# Nanobody design against a Saccharothrix helix-turn-helix protein

The target was a helix-turn-helix protein from Saccharothrix, possibly a single domain of it.

Target sequence: MPRTTTRTNGVAIRTIRVLSGLSVRDVVARLDDLGVSAHPDHIRNLETGARKGSREELVAALATVLDVPFETIASIR

Starting nanobody, numbered sequentially along the chain: EVQLVESGGGLVQAGGSLRLSCAASGFTIINSLIYWYRQAPGKEREWVAAIDVWLDTNYADSVKGRFTISRDNSKNTVYLQMNSLKPEDTAVYYCNVLKFYSPRRGPFYWGQGTQVTVSS

Computed backbone of the complex, before any changes:
Amino acid sequence: MPRTTTRTNGVAIRTIRVLSGLSVRDVVARLDDLGVSAHPDHIRNLETGARKGSREELVAALATVLDVPFETIASIR
Amino acid sequence: EVQLVESGGGLVQAGGSLRLSCAASGFTIINSLIYWYRQAPGKEREWVAAIDVWLDTNYADSVKGRFTISRDNSKNTVYLQMNSLKPEDTAVYYCNVLKFYSPRRGPFYWGQGTQVTVSS
């Protein structure tokens, strides 16, 4: 089966978002501006660790939205 | 002047333990997201452990249960306790600090790295 899931550091995602003053909905809106669709619950589940990762395109866009290098929130393959 | 200085690396046999330290000067680590990364020769750098401002931690699957990140804000120092070491843990280990001046993100600070070599 093809592998499409990039492992994420949910603690880092949440910390960066909260301390940057962004709501989950702010993040979703900025992802949408980059052409990447994600439900707010998807972002929340990445933050809590209920979801261990997501497709690389979404994770790369998320790093862009949070203004951090990809490796700050994800494992590099 | 800002510095992060890693120490505690060395040569150890498989199954052994090491404790890495990362001492910060020129800034306080209090409002910071802090990582340990590692980079083995010929491979990309990977995060290993993270600890946030609320002391919540996360670990890469490959080290979970064996490594423990901690911080001592009063000593301005971060630690990585590495137990049950394997040859695959051989790498240069870096600490990385992302400072916050909420809601503004601050700069990233990197240490010079400390070599960990695990012989079989």

All structures and outcomes described here came from computational prediction, and nothing was measured experimentally.

Step 1. Mutating aspartate 52 to methionine in the binder's CDR2 was predicted to weaken binding. Asp52 had rested against Val11 and Thr15 on a target helix and formed a hydrogen bond to Thr15. Methionine is longer and poorly suited to that bond, but the variant could not be placed reliably, so the cause remained uncertain. The starting design stayed the incumbent.

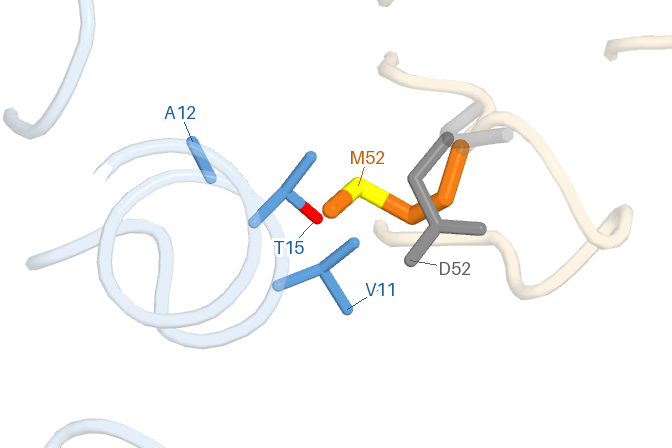
Aspartate 52 to methionine, overlaid on the earlier pose, with the old side chain in gray, the new one in orange and target Val11, Ala12 and Thr15 in blue. Each close-up shows one of several predicted models, with close polar atoms joined by dashes; some don't hold up in repeat predictions, and the text doesn't count them.

Step 2. Changing leucine 33 to phenylalanine in CDR1 was inferior by the score and was not kept. Leu33 had sat against Ala12 and Ile16 of the same target helix. The model found no dependable binding mode for the variant, and a rigid ring may have been too bulky there.

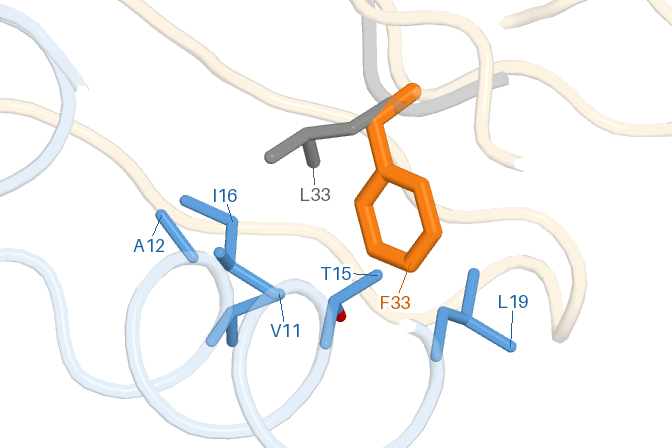
Leucine 33 to phenylalanine, overlaid on the earlier pose, with target Val11, Ala12, Thr15, Ile16 and Leu19.

Step 3. With phenylalanine 100 changed to valine in CDR3, predicted affinity decreased, and the incumbent stood. The ring had covered the target's hydrophobic Ile16 and Leu19. Valine was probably too short to do the same, although the variant's position on the target was too uncertain to show this.

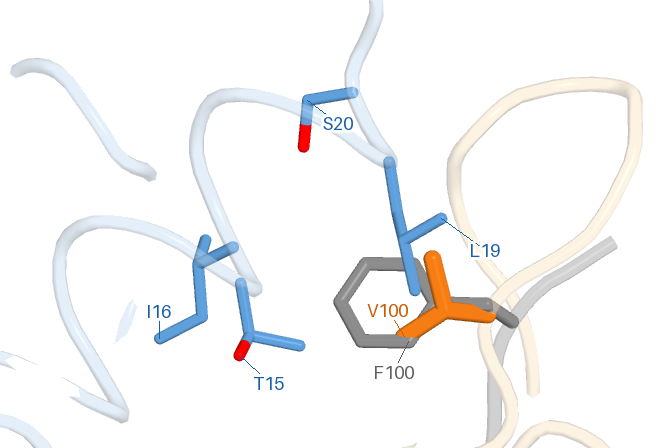
Phenylalanine 100 to valine, overlaid on the earlier pose, with target Thr15, Ile16, Leu19 and Ser20.

Step 4. The CDR2 mutation of alanine 50 to isoleucine was expected to enhance affinity greatly, and the variant became the incumbent. Alanine had only grazed the target's Asn9, whereas isoleucine nestled against Asn9, Val11 and Ala12, where a loop leads into the helix. The binder's Asn58 stopped packing against Asn9. The larger nonpolar side chain likely filled space that the methyl group had left empty.

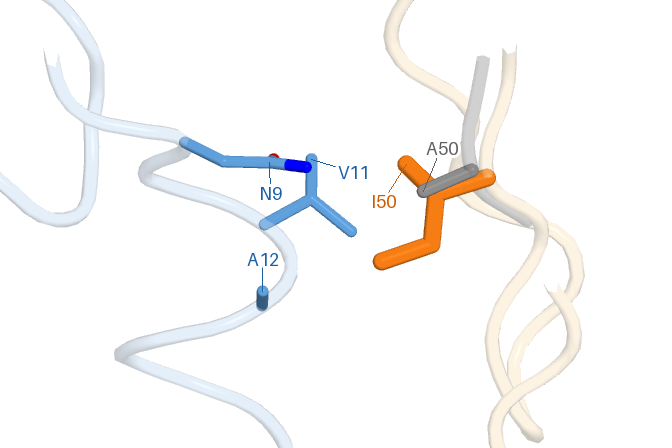
Alanine 50 to isoleucine, with target Asn9, Val11 and Ala12.

Step 5. Mutating glycine 106 to lysine in CDR3 was predicted to strengthen binding substantially and was carried forward alongside Ile50. Glycine had made no lasting contact. Lysine lay along the target's Asp67 and Val68, formed a salt bridge with Asp67 and donated hydrogen bonds to the backbone of Leu66 and Asp67. A flexible chain with a positive tip appeared to suit this acidic spot at the end of a helix.

The binder's Phe108 also gained contact with target Glu71. The improvement came despite losses elsewhere in the binder: Arg45 gave up its salt bridge to Glu71, Ser102 its hydrogen bond to the Leu19 backbone, and Arg105 its packing against Asp67.

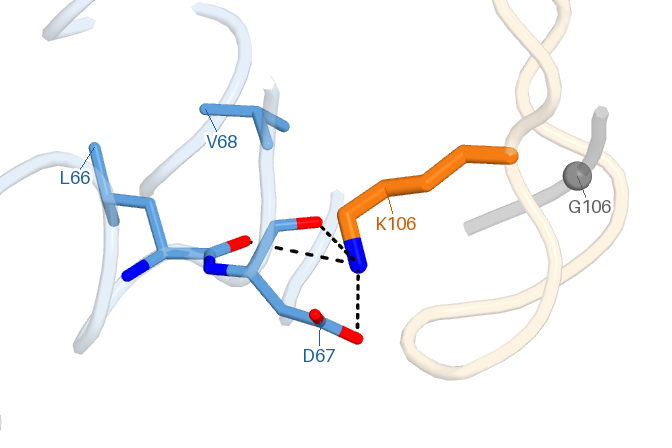
Glycine 106 to lysine, with target Leu66, Asp67 and Val68.

Step 6. Replacing tryptophan 54 with aspartate in CDR2 gave what was expected to be a weaker binder, which was set aside. The indole had leaned on the target helix at Thr15 and Val18, while aspartate made no sustained contact. A short, charged side chain was presumably a poor cover for this largely nonpolar surface.

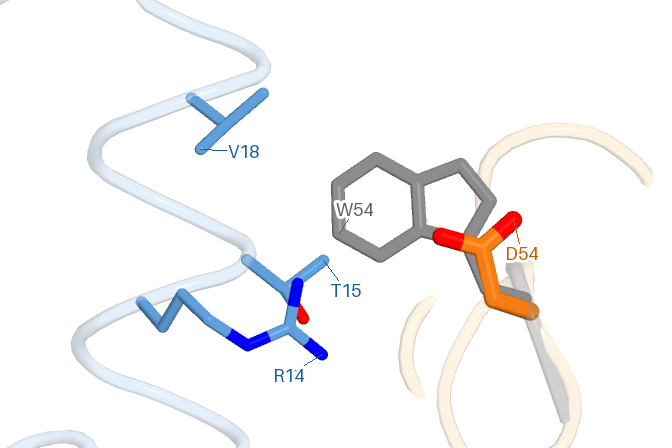
Tryptophan 54 to aspartate, with target Arg14, Thr15 and Val18.

Step 7. Changing leucine 98 to tryptophan in CDR3 was far inferior by the score, and Leu98 was retained. Leucine had contacted target Ile16, and tryptophan extended to Leu19 and Val68 as well. However, the binder's Phe100 lost contact with Ile16, Pro103 with Ser20, and Phe108 with Glu71. The large ring seemed to win its contacts by displacing the rest of CDR3.

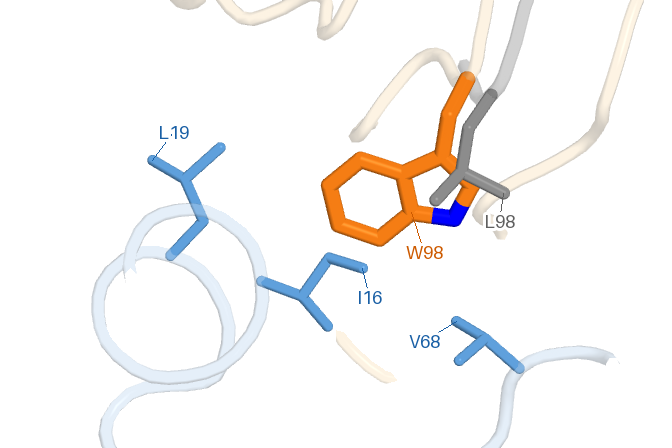
Leucine 98 to tryptophan, with target Ile16, Leu19 and Val68.

Step 8. Predicted affinity fell sharply on mutating tyrosine 35 to arginine in CDR1, so the incumbent was unchanged. Tyr35 had pressed against target Thr72 and formed a hydrogen bond to its backbone. No trustworthy arrangement emerged for the variant. Arginine can also donate hydrogen bonds, but it may have lacked the ring's fit or introduced a charge that the site could not accommodate.

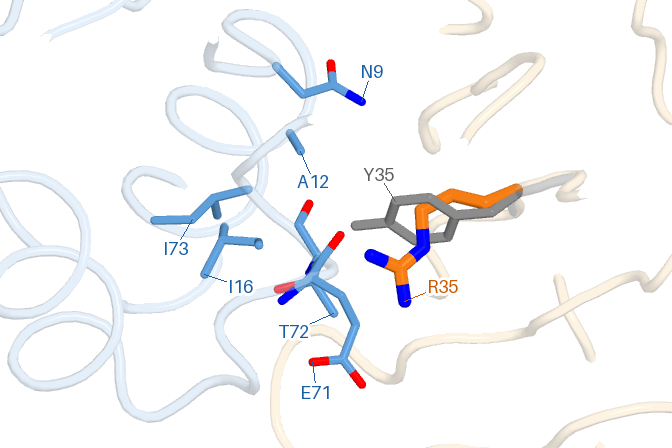
Tyrosine 35 to arginine, overlaid on the earlier pose, with target Asn9, Ala12, Ile16, Glu71, Thr72 and Ile73.

Step 9. The change from isoleucine 50 to leucine was superior by the score, making Leu50 with Lys106 the incumbent. Leucine kept the contacts with target Val11 and Ala12 but not with Asn9. The binder's Asn58 now formed a hydrogen bond to Asn9, and Leu98 reached target Val68. Since the two isomers differ in shape rather than size, leucine's more distant branch point may have filled the space while leaving its neighbors better placed.

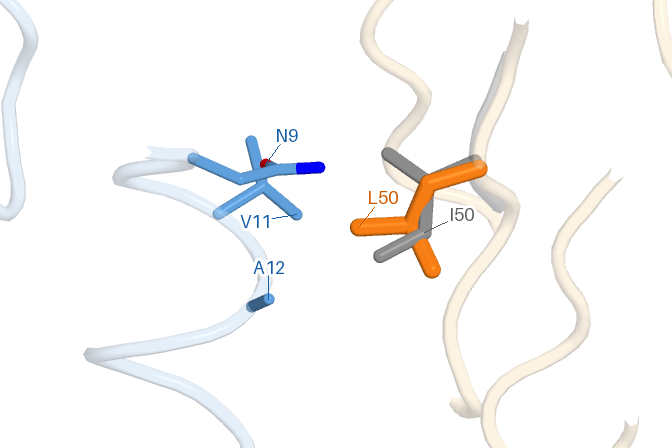
Isoleucine 50 to leucine, with target Asn9, Val11 and Ala12.

Step 10. Mutating phenylalanine 100 to leucine was expected to reduce affinity and was not adopted. Leucine held on to target Leu19 but lost Ile16. Elsewhere, the binder's Leu98 gained contact with Thr72, while Asn58 left Val11 and Lys106 lost its salt bridge to Asp67. Together with the valine result, this suggested that spanning both Ile16 and Leu19 took something as broad as the aromatic ring.

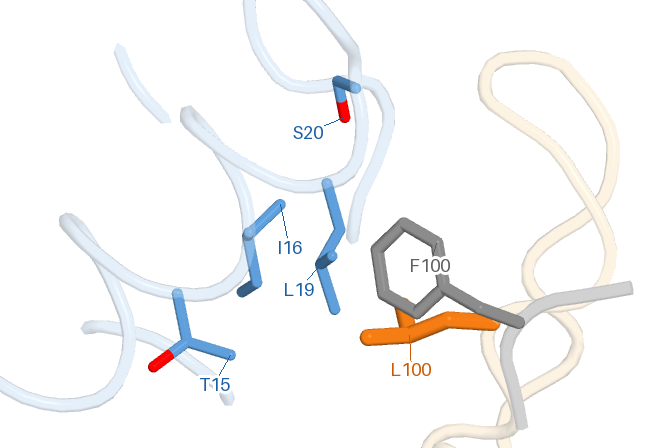
Phenylalanine 100 to leucine, with target Thr15, Ile16, Leu19 and Ser20.

Step 11. Changing aspartate 56 to methionine in CDR2 left predicted affinity essentially unchanged, and Asp56 stayed. Both side chains merely brushed target Val11. The position was apparently too peripheral for the switch from charged to nonpolar to matter.

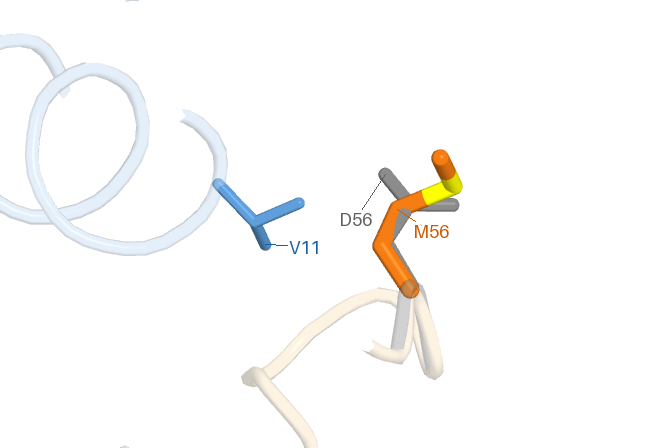
Aspartate 56 to methionine, with target Val11.

Step 12. The mutation of lysine 106 to arginine was predicted to weaken binding, so lysine was kept. In the incumbent, Lys106 had a hydrogen bond to the target's Leu66 backbone, close contact with Asp67 and Val68, and a salt bridge to Asp67. Arginine formed hydrogen bonds to Ser20 and the backbone of Leu66 and Asp67, but lost the packing and the salt bridge. The binder's Leu98 also parted from Val68. Positive charge alone seemed insufficient, and the added hydrogen bonds apparently did not make up for lysine's fit.

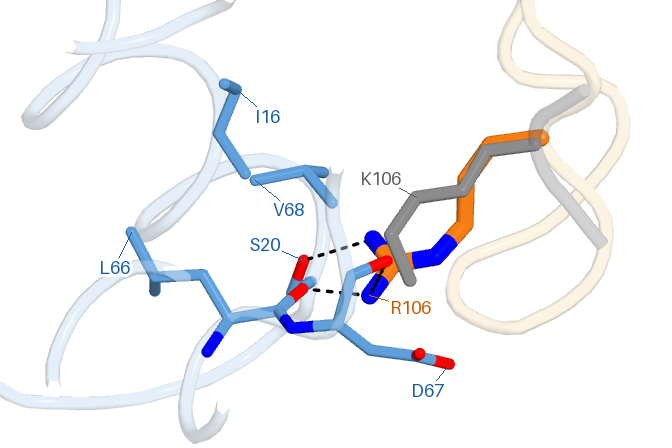
Lysine 106 to arginine, with target Ile16, Ser20, Leu66, Asp67 and Val68.

Step 13. Mutating aspartate 52 to glycine was inferior by the score and was discarded. The hydrogen bond to target Thr15 disappeared, and only glancing contact with Val11 and Thr15 remained. The binder's Val53 and Asp56 picked up Thr15 and Val11, respectively, but Tyr37 lost its packing against Glu71, Asn58 against Val11, and Leu98 against Val68. With both methionine and glycine scoring below aspartate, the position appeared to favor a compact hydrogen-bond acceptor.

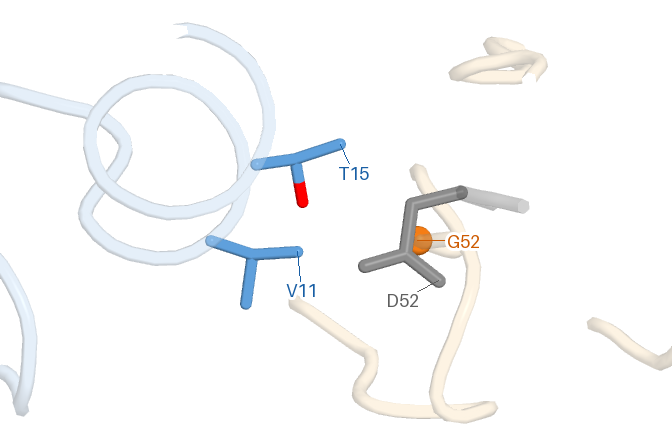
Aspartate 52 to glycine, with target Val11 and Thr15.

Step 14. Changing glutamine in for phenylalanine 108 in CDR3 gave a variant level with the incumbent by the score, and it was not carried forward. The ring had lain across the target's Pro69, Glu71 and Thr72. Glutamine kept Pro69 and formed a hydrogen bond to Glu71. The binder's Leu98 shifted from Val68 to Thr72, and Tyr37 no longer packed against Glu71. The new polar interaction may have roughly offset the lost packing.

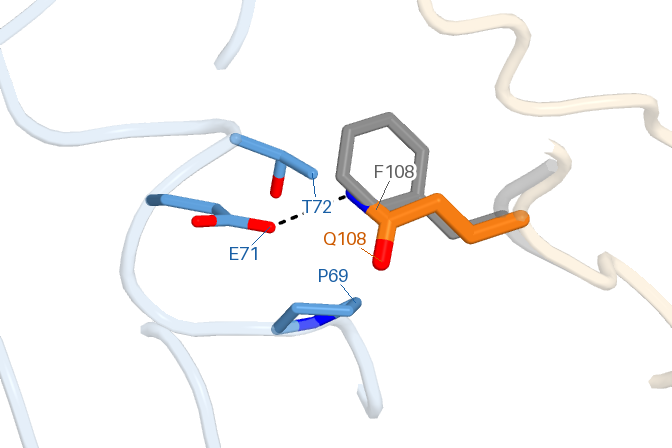
Phenylalanine 108 to glutamine, with target Pro69, Glu71 and Thr72.

Step 15. Mutating asparagine 58 to aspartate in CDR2 was expected to have little effect on affinity, and the incumbent remained. Asparagine had formed a hydrogen bond to target Asn9 and rested on Val11, whereas aspartate only skimmed Gly10 and Val11. The binder's Leu50 traded Ala12 for Asn9. The contacts did not clearly explain why these losses cost so little, but the result cautioned against crediting the Asn58 hydrogen bond alone for step 9.

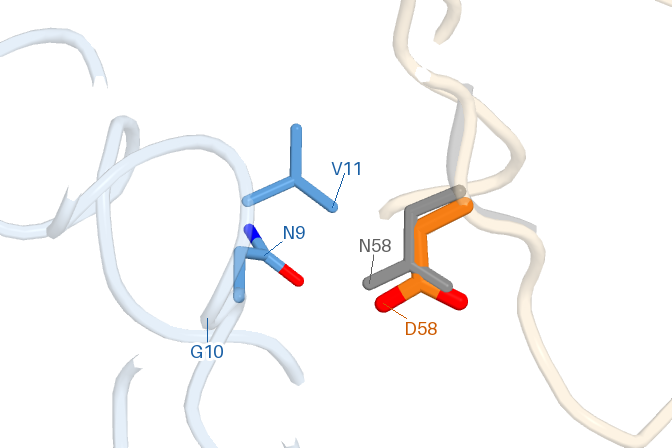
Asparagine 58 to aspartate, with target Asn9, Gly10 and Val11.

Step 16. Changing leucine 33 to isoleucine made no appreciable difference to predicted binding, so Leu33 was retained. Isoleucine preserved the contacts with target Thr15 and Ile16 but not with Ala12. The binder's Leu50 gained Asn9, and Lys106 lost its salt bridge to Asp67, which suggested that the bridge was not the whole of lysine's contribution. Set beside the phenylalanine result, this pointed to a site that tolerated different branching better than extra bulk.

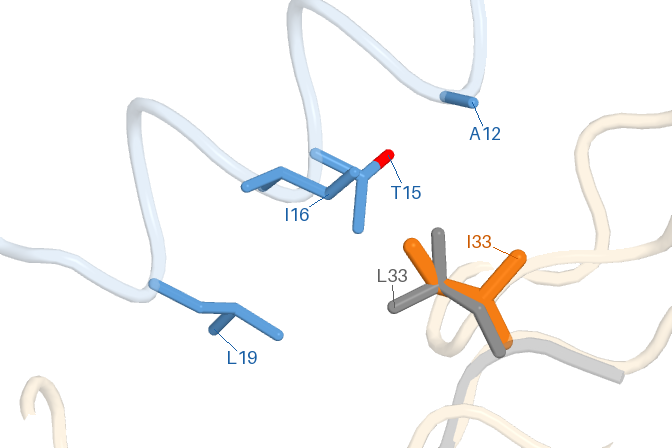
Leucine 33 to isoleucine, with target Ala12, Thr15, Ile16 and Leu19.

The best design overall was the incumbent from step 9, which differed from the start by alanine 50 to leucine and glycine 106 to lysine. It was expected to be a much stronger binder than the starting nanobody, and its interface was predicted with confidence.

Final sequence: EVQLVESGGGLVQAGGSLRLSCAASGFTIINSLIYWYRQAPGKEREWVALIDVWLDTNYADSVKGRFTISRDNSKNTVYLQMNSLKPEDTAVYYCNVLKFYSPRRKPFYWGQGTQVTVSS

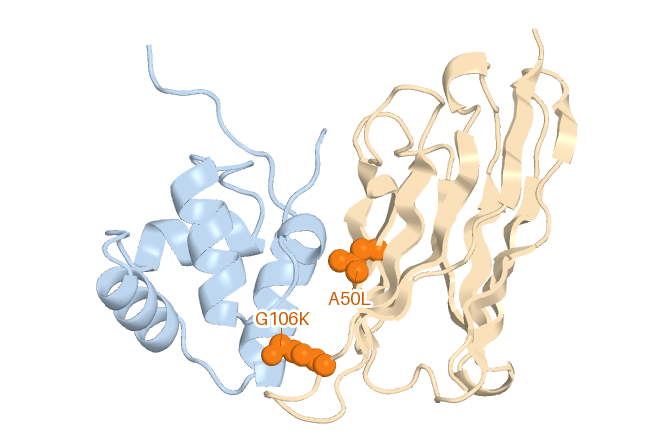
The final complex, with the target in pale blue, the binder in pale orange and the side chains that differ from the start as orange spheres.

The predictions favored a binder that covered the target's helical face from Val11 to Leu19 with well-sized nonpolar side chains. On the binder, that meant leucine at 50 against Val11 and Ala12, leucine or isoleucine at 33, leucine at 98 against Ile16 and Val68, phenylalanine at 100 across Ile16 and Leu19, and tryptophan at 54 over Thr15 and Val18. The favored polar partners were Asp52 for target Thr15, Tyr35 for the Thr72 backbone, and Lys106 for the stretch from Leu66 to Val68. The framework's Tyr37, Trp47 and Asp61 also met the target, at Glu71, Asn9 and Ser75, and Arg7, respectively, but were never varied. Binder positions 56, 58 and 108 each tolerated the one substitution tried.

The predictions argued against large rings at 33 or 98, smaller aliphatic side chains at 100, aspartate at 54, methionine or glycine at 52, and arginine in place of Tyr35 or Lys106. They favored filling unused space, provided that the new side chain left the neighboring contacts largely intact.